The target is large ribosomal subunit protein eL31 from Tetrahymena thermophila.

Target sequence: MVKQEEKSIDTTVNLHKQCHKISFKKKAPRAIREIVAIAKKTMGTDDVRIDTELNKFIWSNGIRNIPRRVRVRLCKRKNEEEGAQSQFYTLVQHLQVDSYHGLLTEKTKAE

Starting antibody Fv, numbered sequentially along each chain: VH: QVQLQETGGGLVQPGASMKLSCKASGFTYTSYYIYWVRQRPGQGLEWVAWINMGNSATDYNDKVKGRATITRDTSSNTAYLQMSSLTSEDTAVYYCARSREGLQYWGQGTTVTVSS VL: DIVLTQTPLTLPVSPGQRATISCRASQSLDIPSQVFLQWYQQKPGQPPKLLVYWATYLKSGVPARFSGSGSGTDFTLTIHPVEPEDFATYFCQQDYSNPWTFGGGTKLEIK

This is the structural model for those sequences.
Amino acid sequence: MVKQEEKSIDTTVNLHKQCHKISFKKKAPRAIREIVAIAKKTMGTDDVRIDTELNKFIWSNGIRNIPRRVRVRLCKRKNEEEGAQSQFYTLVQHLQVDSYHGLLTEKTKAE
Amino acid sequence: QVQLQETGGGLVQPGASMKLSCKASGFTYTSYYIYWVRQRPGQGLEWVAWINMGNSATDYNDKVKGRATITRDTSSNTAYLQMSSLTSEDTAVYYCARSREGLQYWGQGTTVTVSS
Amino acid sequence: DIVLTQTPLTLPVSPGQRATISCRASQSLDIPSQVFLQWYQQKPGQPPKLLVYWATYLKSGVPARFSGSGSGTDFTLTIHPVEPEDFATYFCQQDYSNPWTFGGGTKLEIK
């Protein structure tokens, strides 16, 4: 039995490691797919939505030149849309950080 | 609970300067953007400037670049839009807004009227 | 800049009918996981109010008679049935890239 509730988790995604074998023309779309996959696995939702500011960050240097790492906040929220197939969705937000050194996966307060 | 409030509008003469304030409450102070959007009388919406409240990164509409400065005060959770060399084309209602899923949070707006 | 062209500029309808408002973008607004297009309602003397985000997602509290559709460059806001409180101006907006831009608006008028 799986209980679902609203929660937030901060984690760092290593895009260099996840995308290094992908052709330059596919790196940004693949980076987004990897972030979505991690969010699904971590938060247990099929409905994953990418915040605009995260998208701006991933595509900031074009389709071929993605960031090596990105810090994200995975925000699991109740889906209040009429006709929704899932009761919960996960919003993935960008966390701007100066350094990724020493940052661990952590639970945080949801927004 | 999330609230935005603009202040600083009023009547100004051509060539003068103005400084608008956008006070935000109900947000955690993380890397979220505050957007300034204006609406001229009887016309549509036009973004003016934005600032990242976490790192002070900014950008401006070309129409105001060179005469606009957007700043922030983290202790008061307030963004400021200062513009100089005002003309009648700057007459508008000025809104501040914040995004999450789209621009969900808007202030009530503050009206700037530039007339001689 | 991405240009958003709305049609029609003015749409006369009677209460109870279907209203369809179009927004065409000068380039695609898609990424693999979502679309960066919003719809807003604005009544005189009020700030814009978000109705639909990411082309198809209805904001919490917005009546189900509103729906959004489309992808790529062609997007539609549909209101069915139109209620008396729905007579207002509607704007599309993209947050795909800087600068964020708005459509010119469609005024929904009583026929």
């Amino acid at each position: 039995m799986v209980k679902q509730e609203e929660k937030s988790i901060d984690t760092t995604v290593n895009l260099h490691k996840q995308c290094h074998k992908i052709s330059f023309k596919k790196k940004a779309p693949r980076a987004i797919r990897e972030i979505v996959a991690i969010a699904k696995k971590t938060m247990g939702t099929d409905d994953v939505r990418i915040d605009t500011e995260l998208n701006k960050f991933i595509w900031s240097n074009g389709i071929r030149n993605i960031p090596r790492r990105v810090r994200v906040r995975l925000c699991k929220r109740k889906n209040e849309e009429e006709g929704a197939q899932s009761q919960f969705y996960t919003l993935v937000q960008h966390l701007q950080v100066d350094s990724y050194h020493g940052l661990l996966t952590e639970k945080t307060k949801a927004e | 609970q999330v609230q935005l409030q603009e202040t600083g509008g009023g009547l100004v003469q051509p060539g003068a300067s103005m400084k608008l304030s956008c006070k935000a409450s109900g947000f955690t102070y993380t890397s979220y953007y505050i957007y300034w959007v204006r609406q001229r009388p009887g016309q549509g919406l036009e973004w003016v400037a934005w600032i990242n409240m976490g790192n002070s990164a900014t950008d401006y509409n070309d129409k105001v670049k060179g005469r606009a400065t957007i700043t922030r005060d983290t202790s008061s959770n307030t963004a400021y839009l200062q513009m100089s060399s005002l003309t009648s084309e700057d007459t508008a209602v000025y809104y501040c807004a914040r995004s999450r899923e789209g621009l969900q949070y808007w202030g009530q707006g503050t009206t700037v009227t530039v007339s001689s | 800049d991405i240009v958003l062209t709305q049609t029609p500029l003015t749409l006369p309808v009677s209460p109870g009918q279907r209203a369809t408002i179009s927004c065409r973008a000068s380039q695609s607004l898609d990424i693999p996981s979502q679309v960066f297009l919003q719809w807003y309602q604005q009544k005189p003397g009020q700030p814009p109010k978000l109705l639909v985000y990411w082309a198809t997602y209805l904001k919490s509290g917005v009546p189900a008679r509103f729906s959004g559709s489309g992808s790529g460059t062609d997007f539609t806001l549909t209101i069915h049935p139109v209620e008396p409180e729905d007579f207002a101006t509607y704007f599309c907006q993209q947050d795909y890239s800087n600068p964020w831009t708005f459509g010119g608006g469609t005024k929904l008028e009583i026929k």

Every structure here is computed, and every verdict on binding comes from a predicted interface rather than a measurement.

## Mutant 1: VH Y32D, VL F36W

The starting Fv, our first template, is changed by VH Y32D and VL F36W, with no net effect on predicted binding. VL Phe36 rests against target Asn55, and the larger tryptophan also reaches target Ile50, Asp51 and Thr52. VH Tyr32 only grazes target Glu53, while aspartate puts a negative charge beside that acid. Extra packing and repulsion may cancel, though neither mutation is tested alone. The template stays.

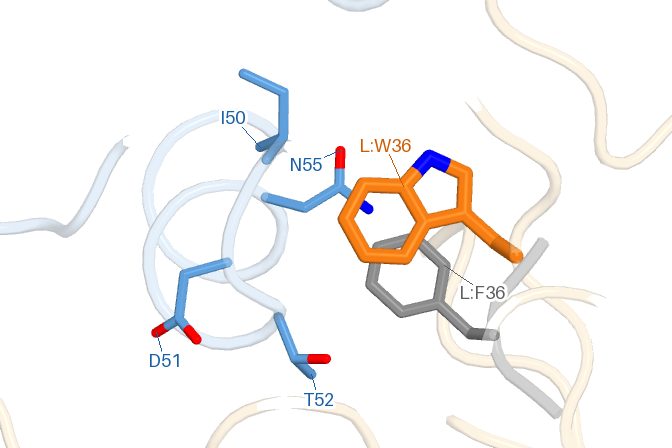
VL F36W beside target Ile50, Asp51, Thr52 and Asn55, with the old side chain gray, the new one orange and the target's residues blue. Dashes in these pictures mark polar contacts in a single prediction; some don't hold up in repeat predictions, and the text doesn't count them.

## Mutant 2: VH Y33K, VL P32Q

Given VH Y33K and VL P32Q, the mutant is expected to fall short of the template in binding. VH Tyr33 lies against target Glu53 and hydrogen-bonds to it through its own backbone, while VL Pro32 just brushes target Pro29. Lysine near a glutamate looks attractive on paper, but the mutant cannot be placed reliably, so there is no evidence of a salt bridge. Losing the ring may be the problem. Neither mutation is kept.

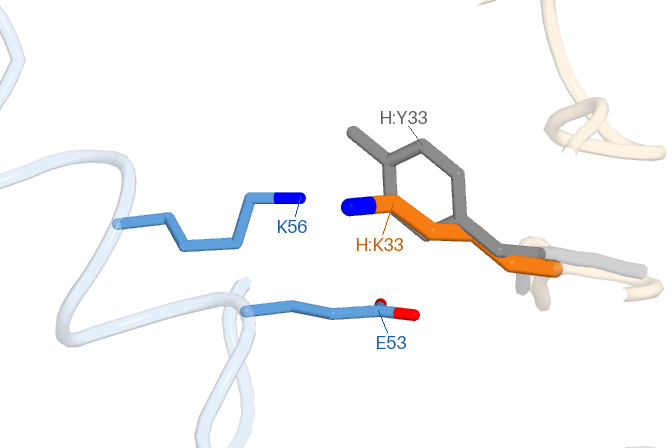
VH Y33K near target Glu53 and Lys56, with the mutant laid onto the template's pose.

## Mutant 3: VH Y33T, VH R100E

The model estimates that VH Y33T with VH R100E diminishes binding. VH Arg100 sits near the like charge of target Arg77, but it also contacts target Glu111 and hydrogen-bonds to its backbone. Glutamate could ease the repulsion at the cost of that bond, and threonine is too short to mimic VH Tyr33 against target Glu53. With no dependable pose, the causes stay unresolved, and the pair is dropped.

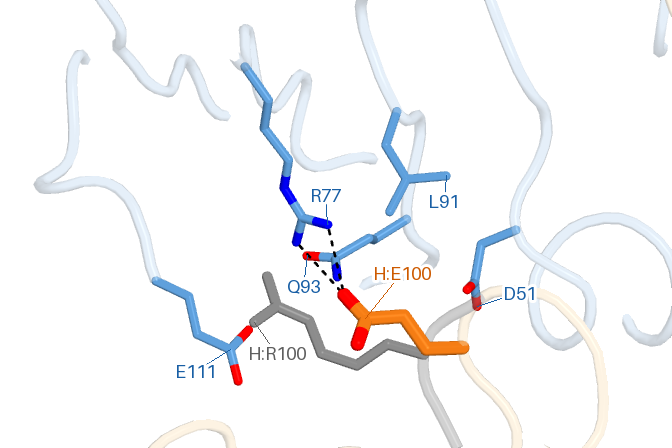
VH R100E with target Asp51, Arg77, Leu91, Gln93 and Glu111.

## Mutant 4: VH N55Q, VL F36P

The predicted outcome of VH N55Q and VL F36P is a loss of binding. In the template, VH Asn55 hydrogen-bonds to target Gln96, and VL Phe36 leans on target Asn55. Glutamine's extra methylene could misplace the amide, while proline removes an aromatic surface and constrains the backbone. Both are guesses, since the mutant's placement is uncertain. The template is unchanged.

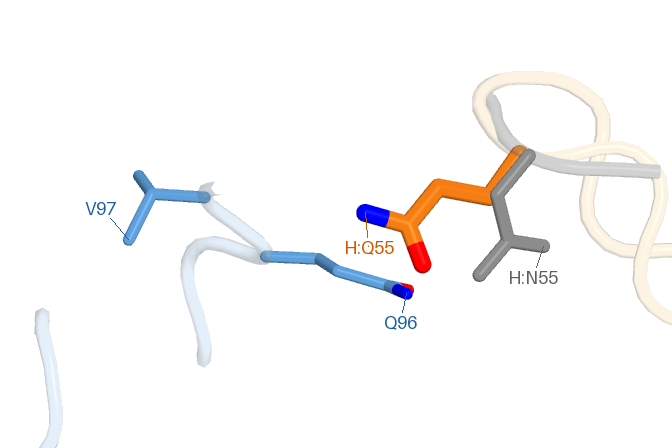
VH N55Q near target Gln96 and Val97, superimposed on the template's pose.

## Mutant 5: VH Y33K, VL I31Q

Modeling suggests that, with VH Y33K and VL I31Q, the binder loses affinity. VL Ile31 lightly touches target Ile32, Asn55 and Trp59, a largely hydrophobic patch that may suit glutamine poorly. The VH Tyr33 ring is again missing, and no clear pose emerges. That shared lysine substitution is the simplest suspect here and in mutant 2. Both mutations are discarded.

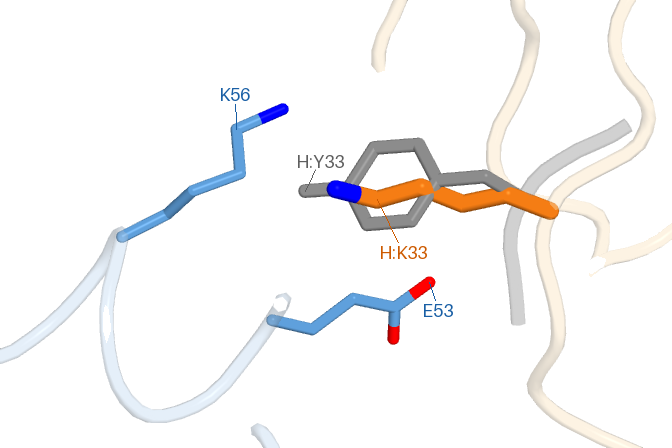
VH Y33K with target Glu53 and Lys56, this mutant overlaid on the template's pose.

## Mutant 6: VH Y33L, VL S60H

The binder is changed by VH Y33L and VL S60H, and what follows is a predicted impairment of binding. VL Ser60 has no consistent contact with the target, so suspicion falls on VH position 33. Leucine is hydrophobic but lacks the flat ring that tyrosine offers target Glu53. The mutant has no trustworthy pose to check this against, and it is set aside.

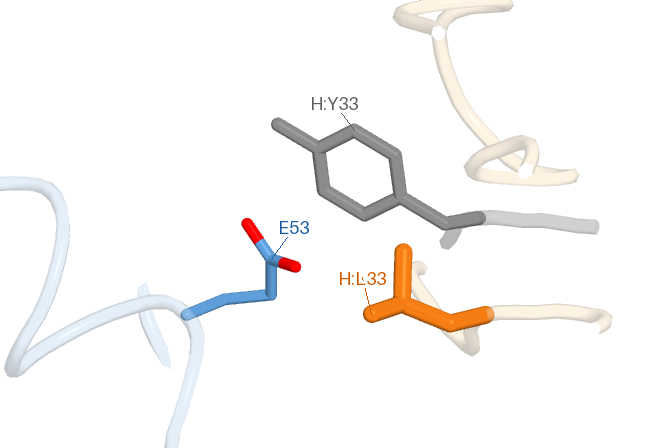
VH Y33L next to target Glu53.

## Mutant 7: VH T30Q, VH Y33V

Given VH T30Q and VH Y33V, expect weaker binding than the template's. VH Thr30 makes no lasting target contact at this stage, and the mutant's binding geometry is unresolved. Lysine, threonine, leucine and valine at VH position 33 have now all accompanied losses. Each came with a second mutation, but together they suggest that the tyrosine matters. The starting Fv remains the template.

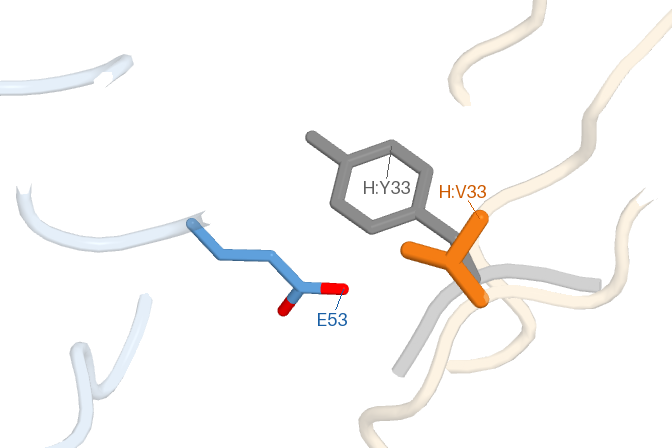
VH Y33V beside target Glu53, with the mutant placed in the template's pose.

## Mutant 8: VL Y57R, VL S97G

The model estimates that VL Y57R with VL S97G boosts binding. VL Tyr57 lies against target Arg49 and Glu81. Arginine keeps the contact with the former, despite their like charges, and forms a salt bridge with the latter. VL Ser97 has no regular partner, and glycine only skims target Trp59.

Elsewhere, VH Tyr35 meets target Lys56, VH Ser99 meets target Thr52, and VL Ser33 hydrogen-bonds to the backbone of target Val48, while VL Trp54 leaves target Ile50. The salt bridge is a plausible cause, but glycine could also let its loop settle differently. This mutant becomes the template.

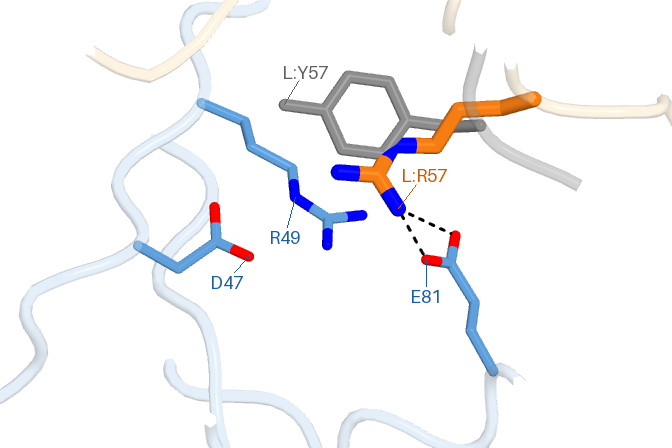
VL Y57R among target Asp47, Arg49 and Glu81.

## Mutant 9: VL V35N, VL N98D

The computed outcome of VL V35N and VL N98D is a gain in binding. VL Asn98 touches target Lys56 and Trp59, hydrogen-bonding to the lysine and to the tryptophan's backbone. Aspartate gives up the tryptophan but makes a salt bridge with the lysine, adding a complementary charge at nearly the same size.

VL position 35 has no steady target contact before or after. An indirect contribution remains possible, since VL Ile31 and VL Trp54 both gain contact with target Ile50. Both mutations are carried forward.

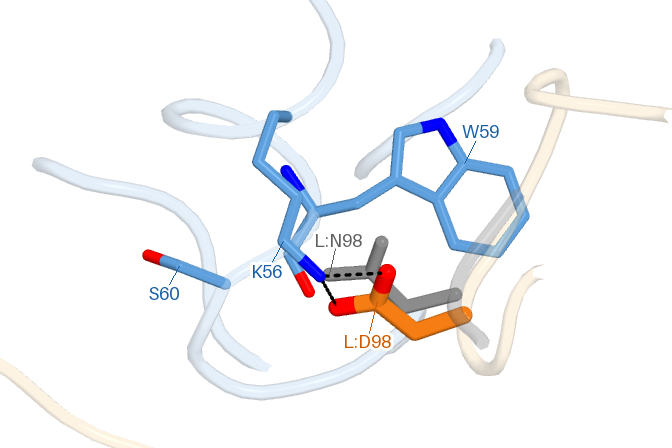
VL N98D with target Lys56, Trp59 and Ser60.

## Mutant 10: VL P32A

Modeling suggests that, upon VL P32A, the binder gains affinity. In the current template the proline has no stable contact, whereas alanine sits against hydrophobic target Val36. Neighboring VL Ile31 shifts from target Ile50 to target Pro29, and the VH Glu101 backbone gains a hydrogen bond to target Asp51. This single mutation earns the credit, perhaps because removing proline lets CDR-L1 fit the target helix better. It joins the template.

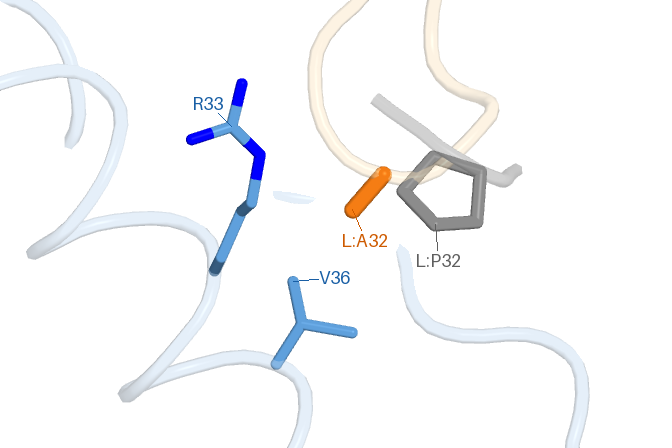
VL P32A near target Arg33 and Val36.

## Mutant 11: VL R57H, VL D95Q

The binder is changed by VL R57H and VL D95Q, and predicted binding suffers. Histidine, shorter and mostly neutral, loses the salt bridge to target Glu81 and scarcely reaches target Arg49. VL Gln95 keeps the backbone hydrogen bond to target Asn55, but merely touches target Thr52 where aspartate hydrogen-bonds to it.

CDR-H3 also loses hydrogen bonds to target Asp51, Thr52 and Glu53. New contacts, including one from the VH Arg100 backbone to target Thr52, apparently do not compensate. Either mutation could be responsible, and neither is kept.

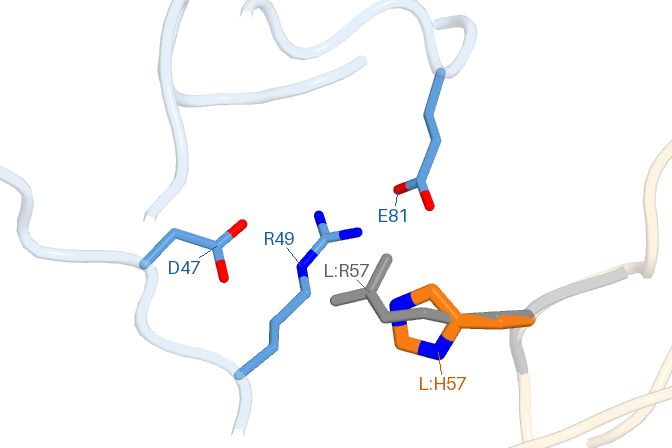
VL R57H with target Asp47, Arg49 and Glu81.

## Mutant 12: VH T30M, VH R100Y

Given VH T30M and VH R100Y, the mutant is expected to roughly equal the template in binding. VH Thr30 by now has a backbone hydrogen bond to target Glu111, which methionine trades for packing against target Gln93 and Leu95. VH Tyr100 replaces the repulsion with target Arg77 by a hydrogen bond.

However, VH Tyr33 loses its backbone bond to target Glu53, and VH Asn55 loses its packing against target Gln96. The gains and losses may balance. The template stays.

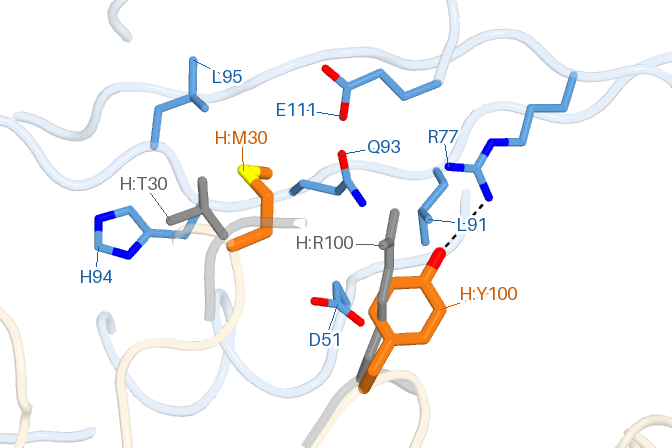
VH R100Y and VH T30M with target Asp51, Arg77, Leu91, Gln93, His94, Leu95 and Glu111.

## Mutant 13: VL Q34W, VL D98E

The model estimates that VL Q34W with VL D98E sharply diminishes binding. VL Gln34 nestles against target Ile50 and hydrogen-bonds to its backbone, a fit that a bulky indole may be unable to copy. Glutamate retains the charge of VL Asp98, but its length could disturb the salt bridge to target Lys56. Tryptophan is the more drastic change, though without a reliable pose or single mutants the blame is uncertain. Both are dropped.

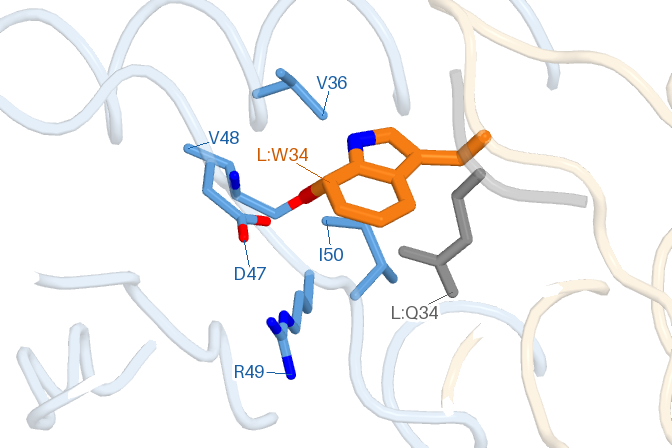
VL Q34W beside target Val36, Asp47, Val48, Arg49 and Ile50.

## Mutant 14: VH R100H

The predicted outcome of VH R100H is no real change in binding. Histidine removes the like-charge pairing with target Arg77 and hydrogen-bonds to target Asp51. That sounds favorable, so the contacts do not explain the flat result. Together with mutant 12, it suggests a fairly tolerant position. The template keeps its arginine.

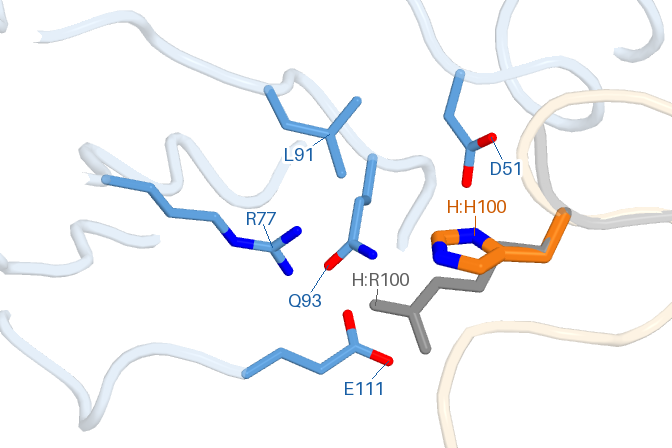
VH R100H among target Asp51, Arg77, Leu91, Gln93 and Glu111.

## Mutant 15: VH Y32H, VL W100Q

Modeling suggests that, with VH Y32H and VL W100Q, the binder loses affinity. VH Tyr32, marginal at the start, now lies against target Leu95 and Gln96 and hydrogen-bonds to the latter's backbone. Histidine retains only the bond from its own backbone to target Glu53. VL Trp100 covers target Thr52 and Lys56, whereas glutamine finds no consistent partner. Lost aromatic packing probably contributes, at either site or both. The mutant is not adopted.

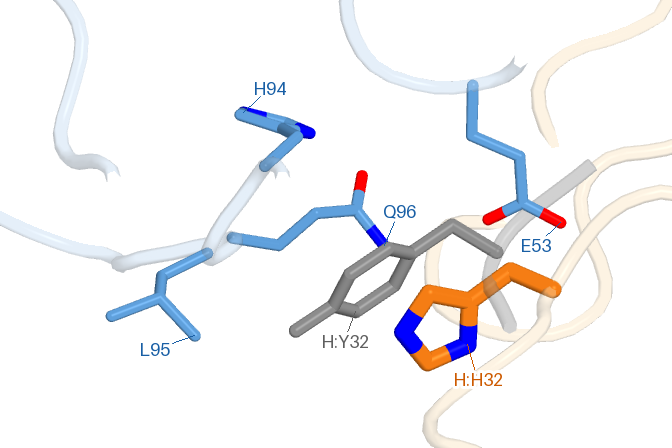
VH Y32H with target Glu53, His94, Leu95 and Gln96.

## The resulting design

The best design overall is mutant 10, carrying VL P32A, V35N, Y57R, S97G and N98D with VH unchanged. Its interface is confidently modeled, and it is predicted to bind far better than the starting Fv.

Final sequence: VH: QVQLQETGGGLVQPGASMKLSCKASGFTYTSYYIYWVRQRPGQGLEWVAWINMGNSATDYNDKVKGRATITRDTSSNTAYLQMSSLTSEDTAVYYCARSREGLQYWGQGTTVTVSS VL: DIVLTQTPLTLPVSPGQRATISCRASQSLDIASQNFLQWYQQKPGQPPKLLVYWATRLKSGVPARFSGSGSGTDFTLTIHPVEPEDFATYFCQQDYGDPWTFGGGTKLEIK

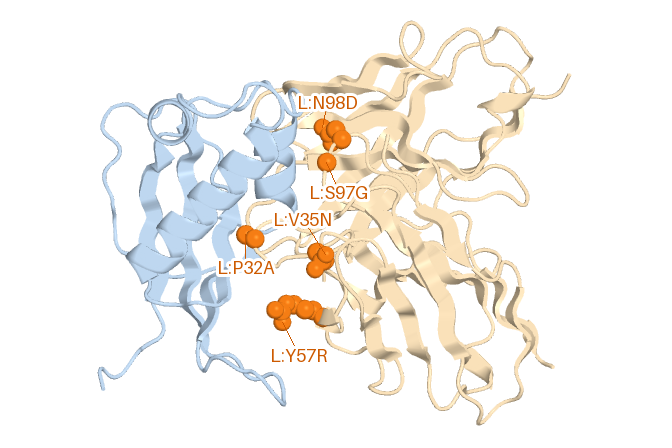
The whole final complex, with the target pale blue, the binder pale orange and side chains that differ from the start as orange spheres.

The predictions favor complementary charges at two sites: VL Arg57 for target Glu81 and VL Asp98 for target Lys56, although each arrived with a companion mutation. The cleanest evidence is for alanine over proline at VL position 32, against target Val36.

They also favor keeping the aromatic contacts: VH Tyr33 on target Glu53 and Lys56, VH Tyr32 on target Leu95 and Gln96, VL Trp100 on target Thr52 and Lys56, and an aromatic ring at VL position 36 on target Asn55. Polar side chains suit VL positions 34 and 95, where glutamine bonds to the backbone of target Ile50 and aspartate to target Thr52.

Judging from the paired mutants, avoid nonaromatic residues at VH position 33, proline at VL position 36 and extra bulk at VL position 34. Expect little from relieving the repulsion at VH Arg100 alone.